The target was the acetolactate synthase 3 regulatory subunit domain protein from Sphingomonadales.

Target sequence: MSHRLEIDFAMNEGAVLRMIGLVERRGFEVRGIRMTEAGDGRGALALDLRPRDAGRNLGIVAGHLQRLYDVEAVCCFSPEPTQGTVQ

Starting minibinder sequence: SPFSGIIDEAVYMAFNFRQEFREEAKDMSEEDAREKLEEMVEELVEEITEKFGVDVEVEEADEDKLVFRVKNGDNEVRIEVNDDRDEDES

Backbone model:
């Protein structure tokens, strides 16, 4: 079972690149992408991810994604239950 | 990675393809739209292949969905671009 992010975002120029780049810089490999246009210049991006190393925390990545200007909401799904981690 | 840049551009090319097809096909018969779709998909595949030097394999293509794989050596990604606006006017 892979790690997954679902991101609601404004489809500004370069938004997908910024999201993919952030995820990859934080140690996750992008294995699949689903992009759905929701209308009114908004979209949904679903990413299937694989951590490159043990100990990568998808919740931390989701927090960083949430701070991007383009991003409205982020949901993360992990094979492990939500863990109490210090950020 | 350099593959991340290819992924990004392929996603936007596929998205633009979907928007263009939907606009062009809205006044076509179902038969004409299918022929146009096949033509545009072949063009998209050639464009991605030539621009990035990658292998492209189409898994599914219809009015609302395009699914394809992009391969470059050891790298592979499955890209899906959908348009869920067909019942909701925005």
């Amino acid at each position: 079972m892979s790690h997954r992010l679902e991101i609601d975002f404004a489809m500004n120029e370069g938004a997908v690149l910024r999201m993919i780049g952030l995820v990859e810089r934080r140690g996750f490999e992008v294995r699949g992408i689903r992009m759905t246009e929701a209308g009114d210049g908004r979209g949904a991006l679903a990413l299937d991810l694989r951590p490159r190393d043990a100990g990568r925390n998808l919740g931390i990545v989701a927090g960083h994604l949430q701070r991007l200007y383009d991003v409205e909401a982020v949901c993360c799904f992990s094979p492990e239950p939500t863990q109490g981690t210090v950020q | 990675s350099p593959f991340s840049g290819i992924i990004d551009e392929a996603v936007y090319m596929a998205f633009n393809f979907r928007q263009e097809f939907r606009e062009e096909a809205k006044d076509m018969s179902e038969e004409d739209a299918r022929e146009k779709l096949e033509e545009m998909v072949e063009e998209l595949v050639e464009e991605i292949t030539e621009k990035f030097g990658v292998d492209v394999e189409v898994e599914e293509a219809d009015e609302d969905k395009l699914v394809f794989r992009v391969k470059n050596g050891d790298n592979e990604v499955r890209i899906e671009v959908n348009d869920d606006r067909d019942e909701d006017e925005s």

All structures and effects on binding reported here were computed, and none was tested experimentally.

## Mutant 1: position 77

With p.Val77Phe, the binder was predicted to bind more poorly than the starting design, which remained the current lead. Val77, in the binder's third strand, had rested against target Arg31, Gly32 and Ile33. Phenylalanine only grazed target Val30, Arg31 and Gly32, and binder Arg78 lost its backbone hydrogen bond to target Arg31. The ring was probably too bulky to let the two strands lie close together.

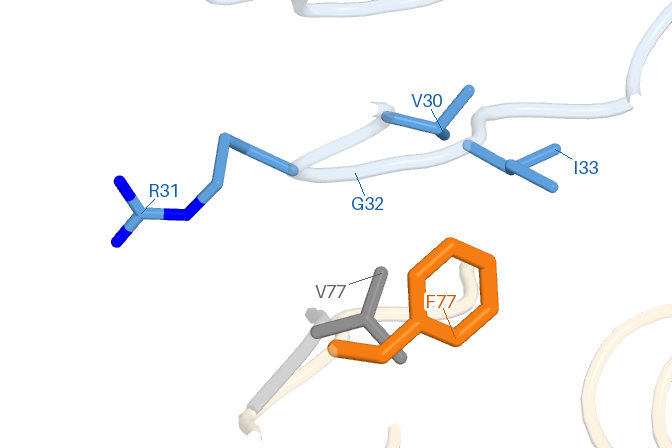
The p.Val77Phe site near target Val30, Arg31, Gly32 and Ile33, with the old side chain gray, the new one orange and target residues blue. These views use one predicted model apiece and draw its polar contacts as dashes; a bond that most other predictions lack is treated as absent in the text.

## Mutant 2: position 90

On this prediction, p.Ser90Asn would leave binding about the same, and it was not retained. Neither residue made a lasting target contact from the binder's C-terminal loop, so an exchange of small polar side chains there presumably mattered little.

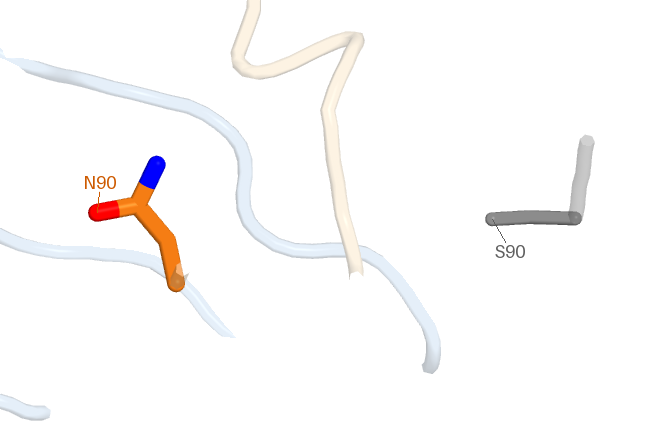
The p.Ser90Asn site, with the old binder laid onto the new pose and no target residue close enough to draw.

## Mutant 3: position 4

The substitution p.Ser4Ala was annotated as enhancing predicted affinity, and this mutant became the current lead. Ser4, in the binder's first helix, had hydrogen-bonded to target Glu24, whereas alanine lightly touched target Leu17, Ile20 and Glu24. Binder Ser1 gained a backbone hydrogen bond to that glutamate, and binder Ile79 settled against target Ile33. Alanine favors helices and may have suited this partly nonpolar surface better than a hydroxyl did.

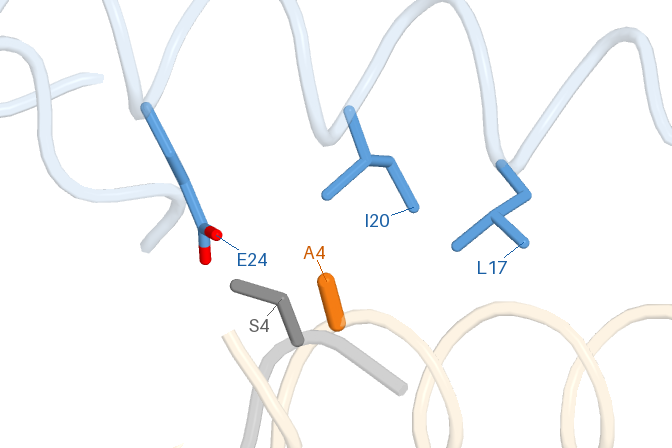
The p.Ser4Ala site beside target Leu17, Ile20 and Glu24.

## Mutant 4: position 79

With p.Ile79Tyr, the binder was predicted to be far poorer than the current lead. Ile79, in the third strand, had lain against target Ile33. The mutant could not be placed reliably on the target, leaving its contacts unknown. A long aromatic side chain with a polar tip plausibly did not fit where a compact aliphatic one had.

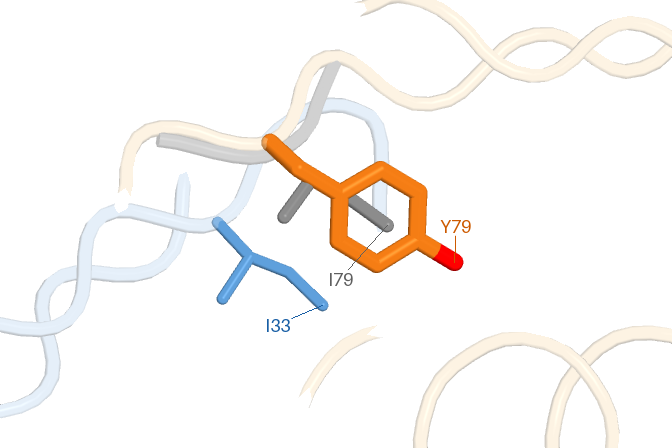
The p.Ile79Tyr site beside target Ile33.

## Mutant 5: position 8

In the model, p.Asp8Ala made essentially no difference to binding, and the current lead was kept. Asp8, in the first helix, had touched target Leu17 and hydrogen-bonded to its backbone. Alanine instead made nonpolar contact with target Val16 and Leu17. Elsewhere, binder Val77 reached target Val30, binder Ser1 lost its backbone bond to target Glu24, and binder Asp83 approached the like-charged target Glu37. These gains and losses may have cancelled.

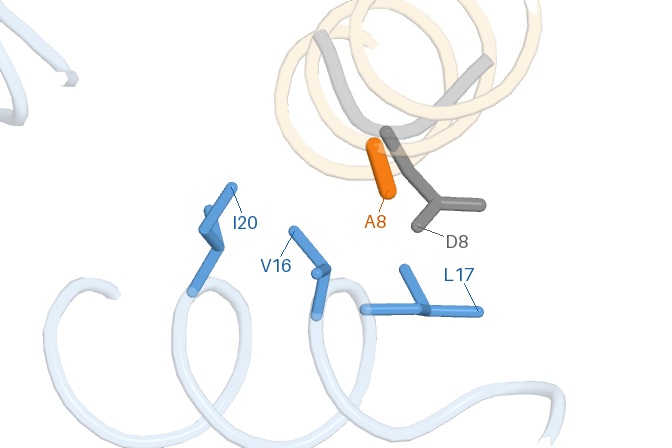
The p.Asp8Ala site with target Val16, Leu17 and Ile20.

## Mutant 6: position 81

The annotation for p.Val81Ile was a reduction in predicted affinity, and it was discarded. Both valine and isoleucine only brushed target Met35 from the third strand. The contacts did not explain the decline.

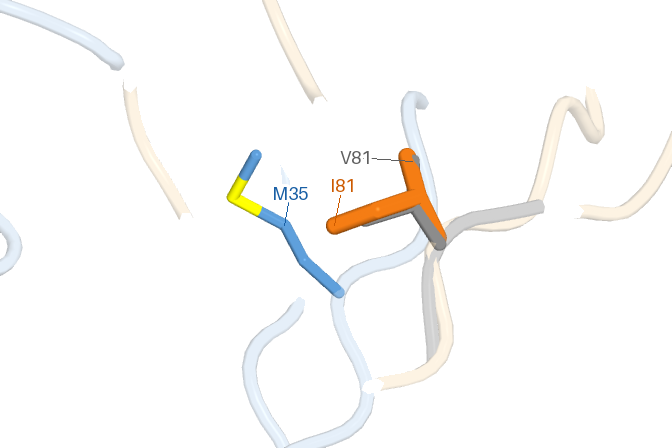
The p.Val81Ile site beside target Met35.

## Mutant 7: position 78

The p.Arg78Pro mutant was expected to be a much poorer binder than the current lead. Arg78 had helped pair the third strand with the target through backbone hydrogen bonds to target Arg31 and Ile33. Proline kept the bond to Ile33 and leaned on target Gly32, but lost the bond to Arg31. Because proline lacks an amide hydrogen and constrains the backbone, disrupted strand pairing was the likely cause.

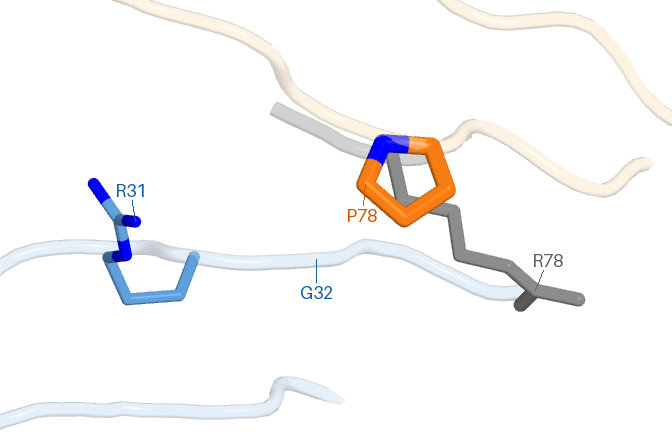
The p.Arg78Pro site beside target Arg31 and Gly32.

## Mutant 8: position 22

On this prediction, p.Arg22Met would make binding neither stronger nor weaker, and it was not carried forward. Arg22, in the first helix, had formed a salt bridge with target Glu37, while methionine had no stable partner on the target. Binder Tyr12 gained contact with target Met35, and binder Asn82 lost its packing against target Thr36. The salt bridge appeared dispensable, as exposed ion pairs often are.

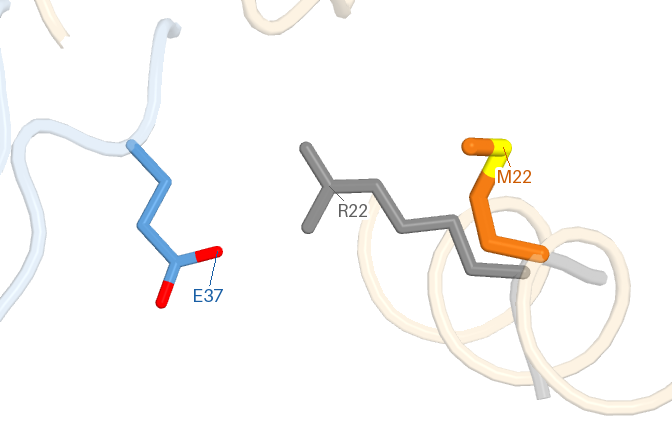
The p.Arg22Met site with target Glu37.

## Mutant 9: positions 4, 15, 81 and 85

The combination p.Ala4Val/p.Phe15Leu/p.Val81Phe/p.Arg85Met was annotated as lowering computed affinity and was set aside. Val4 pressed more closely against target Ile20 and Glu24 than alanine had, and Leu15 kept the phenylalanine's contacts with target Met11, Met35 and Glu37. Phe81 engaged target Met35 more fully, while loop residue Met85 lost the arginine's faint contact with target Thr36 and Glu37.

Meanwhile, binder Val77 gained contact with target Ile33, binder Ile7 lost it, and binder Ser1 no longer bonded to target Glu24. Added bulk may have shifted the helix, but no single substitution could be blamed.

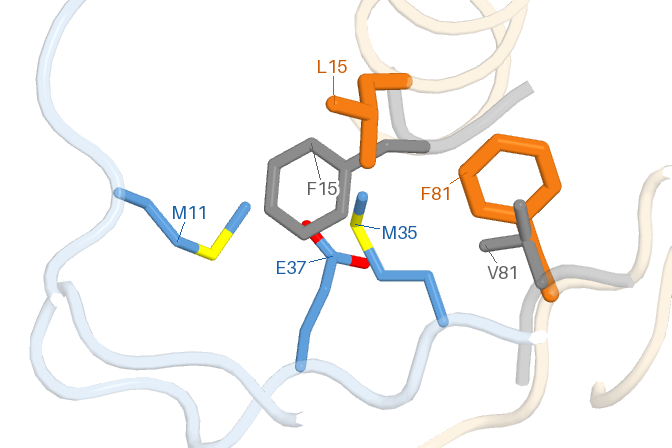
The p.Phe15Leu/p.Val81Phe sites with target Met11, Met35 and Glu37.

## Mutant 10: position 84

With p.Asp84Gly, the binder was predicted to be on par with the current lead, which was kept. Aspartate and glycine alike only skimmed target Thr36 and Glu37 from the loop after the third strand. Binder Asp83 came near target Glu37, perhaps offsetting any benefit of removing a negative charge.

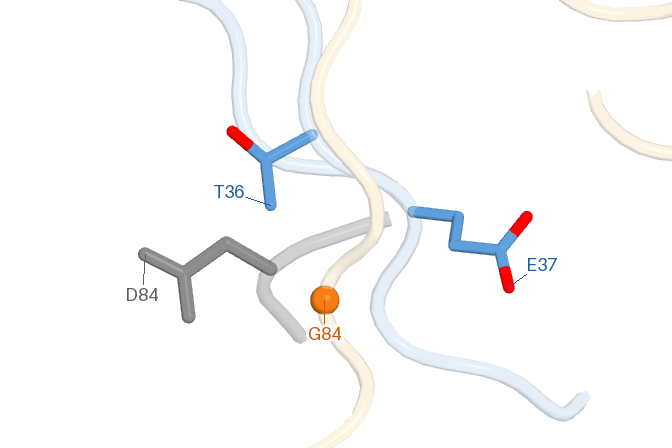
The p.Asp84Gly site beside target Thr36 and Glu37.

## Mutant 11: positions 7, 15, 75 and 82

On this prediction, p.Ile7Leu/p.Phe15Met/p.Asn75Arg/p.Asn82Glu would strengthen binding, and the mutant became the current lead. In the first helix, Leu7 kept the isoleucine's contacts with target Ile20 and Ile33 and added Val30, while Met15 touched the same target residues as phenylalanine had. In the third strand, Asn75 had made no consistent contact, but Arg75 formed a salt bridge with target Glu24, lay along Glu29 and hydrogen-bonded to the Val30 backbone. Glu82 preserved the backbone pairing with target Met35 and Glu37 and added a hydrogen bond to Thr36.

Binder Val77 also gained contact with target Val30 and Ile33, although binder Ser1 released target Glu24. Fuller nonpolar packing and a positive charge beside an acidic patch were both plausible contributors, but their effects were not separated.

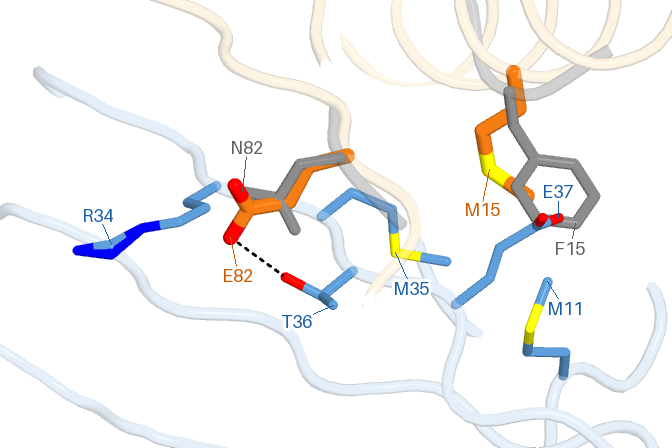
The p.Asn82Glu/p.Phe15Met sites with target Met11, Arg34, Met35, Thr36 and Glu37.

## Mutant 12: position 19

The substitution p.Gln19Arg was annotated as neutral for predicted affinity and was not adopted. In the current lead, Gln19 of the first helix had no persistent target contact. Arginine formed a salt bridge with target Glu37, but binder Arg85 lost its own, so one partner seemed simply to replace another. Binder Glu80 gained a salt bridge with target Arg34, while binder Glu82 and Asp84 lost interactions with target Thr36.

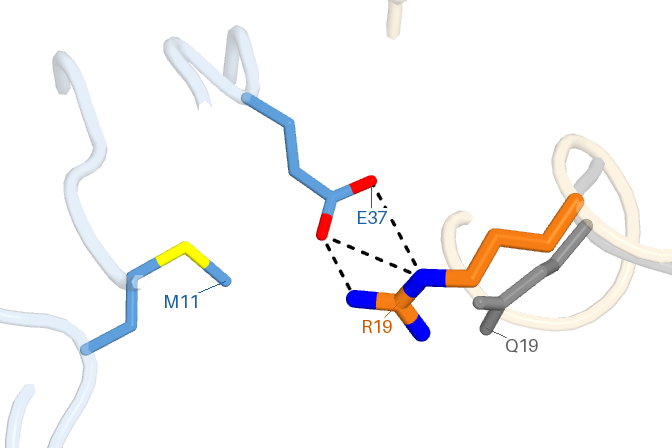
The p.Gln19Arg site with target Met11 and Glu37.

## Mutant 13: positions 11, 81, 85 and 89

With p.Val11Ser/p.Val81Ile/p.Arg85Glu/p.Glu89Leu, the binder was predicted to be poorer than the current lead. Val11, in the first helix, had sat against target Ile33 and Met35, which serine scarcely reached. Ile81 made closer contact with target Met35, and position 89 stayed clear of the target. Glu85 gave up the arginine's salt bridge with target Glu37 and its contacts with Ala38 and Gly39. Binder Leu7 also lost target Ile20.

A polar residue in a nonpolar patch and a reversed charge could each have contributed, as could p.Val81Ile, which alone had been unfavorable in an earlier lead.

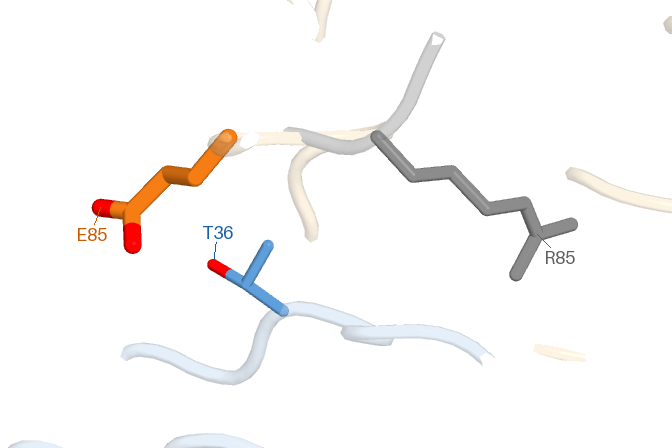
The p.Arg85Glu site with target Thr36, the old binder laid onto the new pose.

## Mutant 14: positions 5, 75, 77 and 85

In the model, p.Gly5Trp/p.Arg75Leu/p.Val77Glu/p.Arg85Val made binding far weaker, and the mutant was discarded. No trustworthy complex emerged, so only the former contacts could be considered. Tryptophan added bulk where Gly5 had just touched target Leu17. The two replaced arginines had formed salt bridges with target Glu24 and Glu37, and glutamate put a charge where Val77 had nestled against target Val30 through Ile33. This mutant alone could not show which change mattered most.

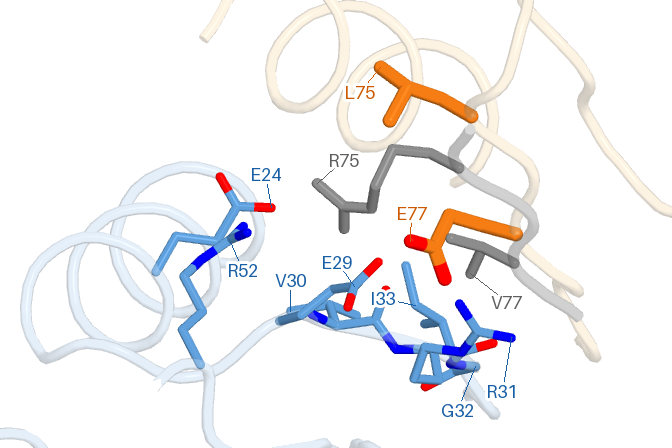
The p.Val77Glu/p.Arg75Leu sites with target Glu24, Glu29, Val30, Arg31, Gly32, Ile33 and Arg52.

## Mutant 15: position 8

Introduced into the current lead, p.Asp8Ala was annotated as raising predicted affinity, and it was carried forward. Alanine again exchanged a hydrogen bond to the target Leu17 backbone for nonpolar contact with target Val16 and Leu17. The gain came despite the loss of binder Glu82's hydrogen bond to target Thr36 and binder Arg85's salt bridge with target Glu37.

The same substitution had been neutral in mutant 5, so its value depended on the surrounding sequence. One possible reason was that it had then cost a bond between binder Ser1 and target Glu24, which this lead already lacked.

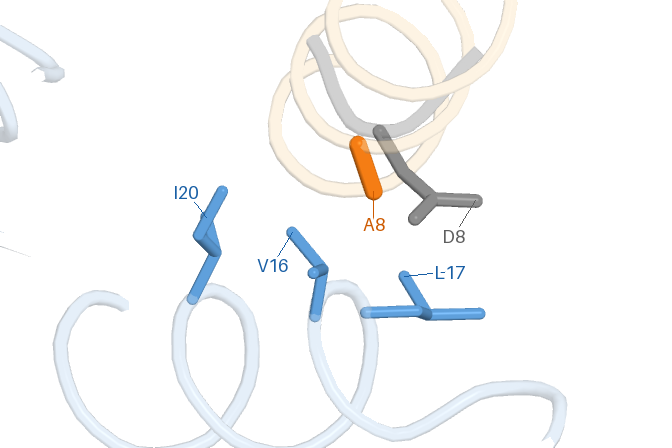
The p.Asp8Ala site beside target Val16, Leu17 and Ile20.

## Mutant 16: position 77

With p.Val77Glu alone, the binder was expected to be far poorer than the current lead. Glutamate formed a salt bridge with target Arg31 but abandoned the valine's contacts with target Val30, Gly32 and Ile33. The first helix loosened too, with binder Ala4 and Leu7 losing target Ile20, and Leu7 also losing target Val30. The ion pair apparently could not replace close nonpolar packing. Together with mutant 1, this suggested that the site required a side chain both compact and hydrophobic.

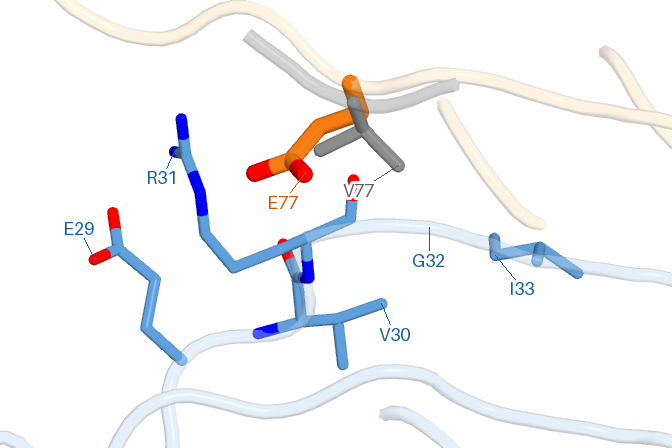
The p.Val77Glu site with target Glu29, Val30, Arg31, Gly32 and Ile33.

## Mutant 17: position 43

On this prediction, p.Glu43Pro would leave binding little changed, and it was not retained. Neither residue engaged the target from the binder's second helix. Proline often distorts helices, but any such effect did not show at the modeled interface.

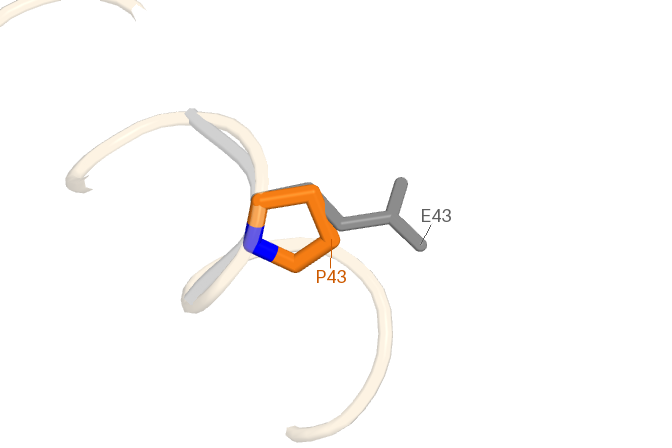
The p.Glu43Pro site, with no target residue near enough to draw.

## The final design and the target's preferences

The best design overall was mutant 15, carrying p.Ser4Ala/p.Ile7Leu/p.Asp8Ala/p.Phe15Met/p.Asn75Arg/p.Asn82Glu. It was predicted to bind far better than the starting design, and its interface was modeled with confidence.

Final sequence: SPFAGILAEAVYMAMNFRQEFREEAKDMSEEDAREKLEEMVEELVEEITEKFGVDVEVEEADEDKLVFRVKNGDREVRIEVEDDRDEDES

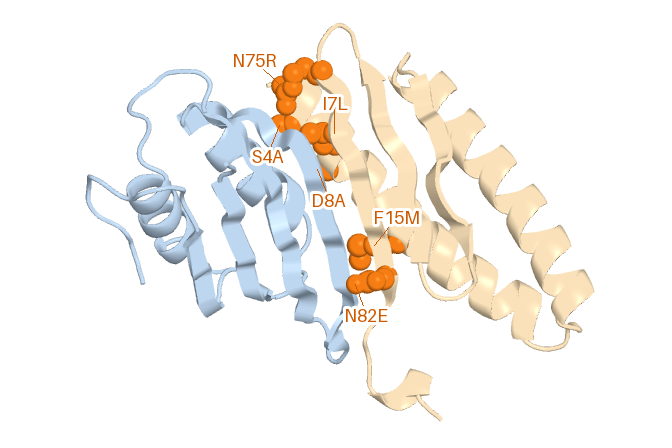
The final complex, with the target pale blue, the binder pale orange and side chains differing from the start shown as orange spheres.

The predictions favored a binder that paired a strand with the target and laid a nonpolar helix face beside it. Binder positions 78, 80, 82 and 84 supplied backbone hydrogen bonds along target Arg31, Ile33, Met35 and Glu37. Between the first of these, compact hydrophobic Val77 and Ile79 met the target's Val30 to Ile33 stretch.

On the helix, the favored design had alanines at positions 4 and 8 against target Val16, Leu17 and Ile20, with Leu7, Val11 and Met15 covering target Ile20, Val30, Ile33, Met35 and Met11. Binder Arg75 complemented the acidic target Glu24 and Glu29, although it lay near target Arg52 and, like Leu7, Met15 and Glu82, was never tested alone.

Salt bridges to target Glu37 appeared optional, and the substitutions at binder positions 43, 84 and 90 had little predicted effect. The predictions argued against proline at position 78, aromatic bulk at 77 or 79, enlargement of Val81 and a negative charge at 77, even one that found a partner on the target.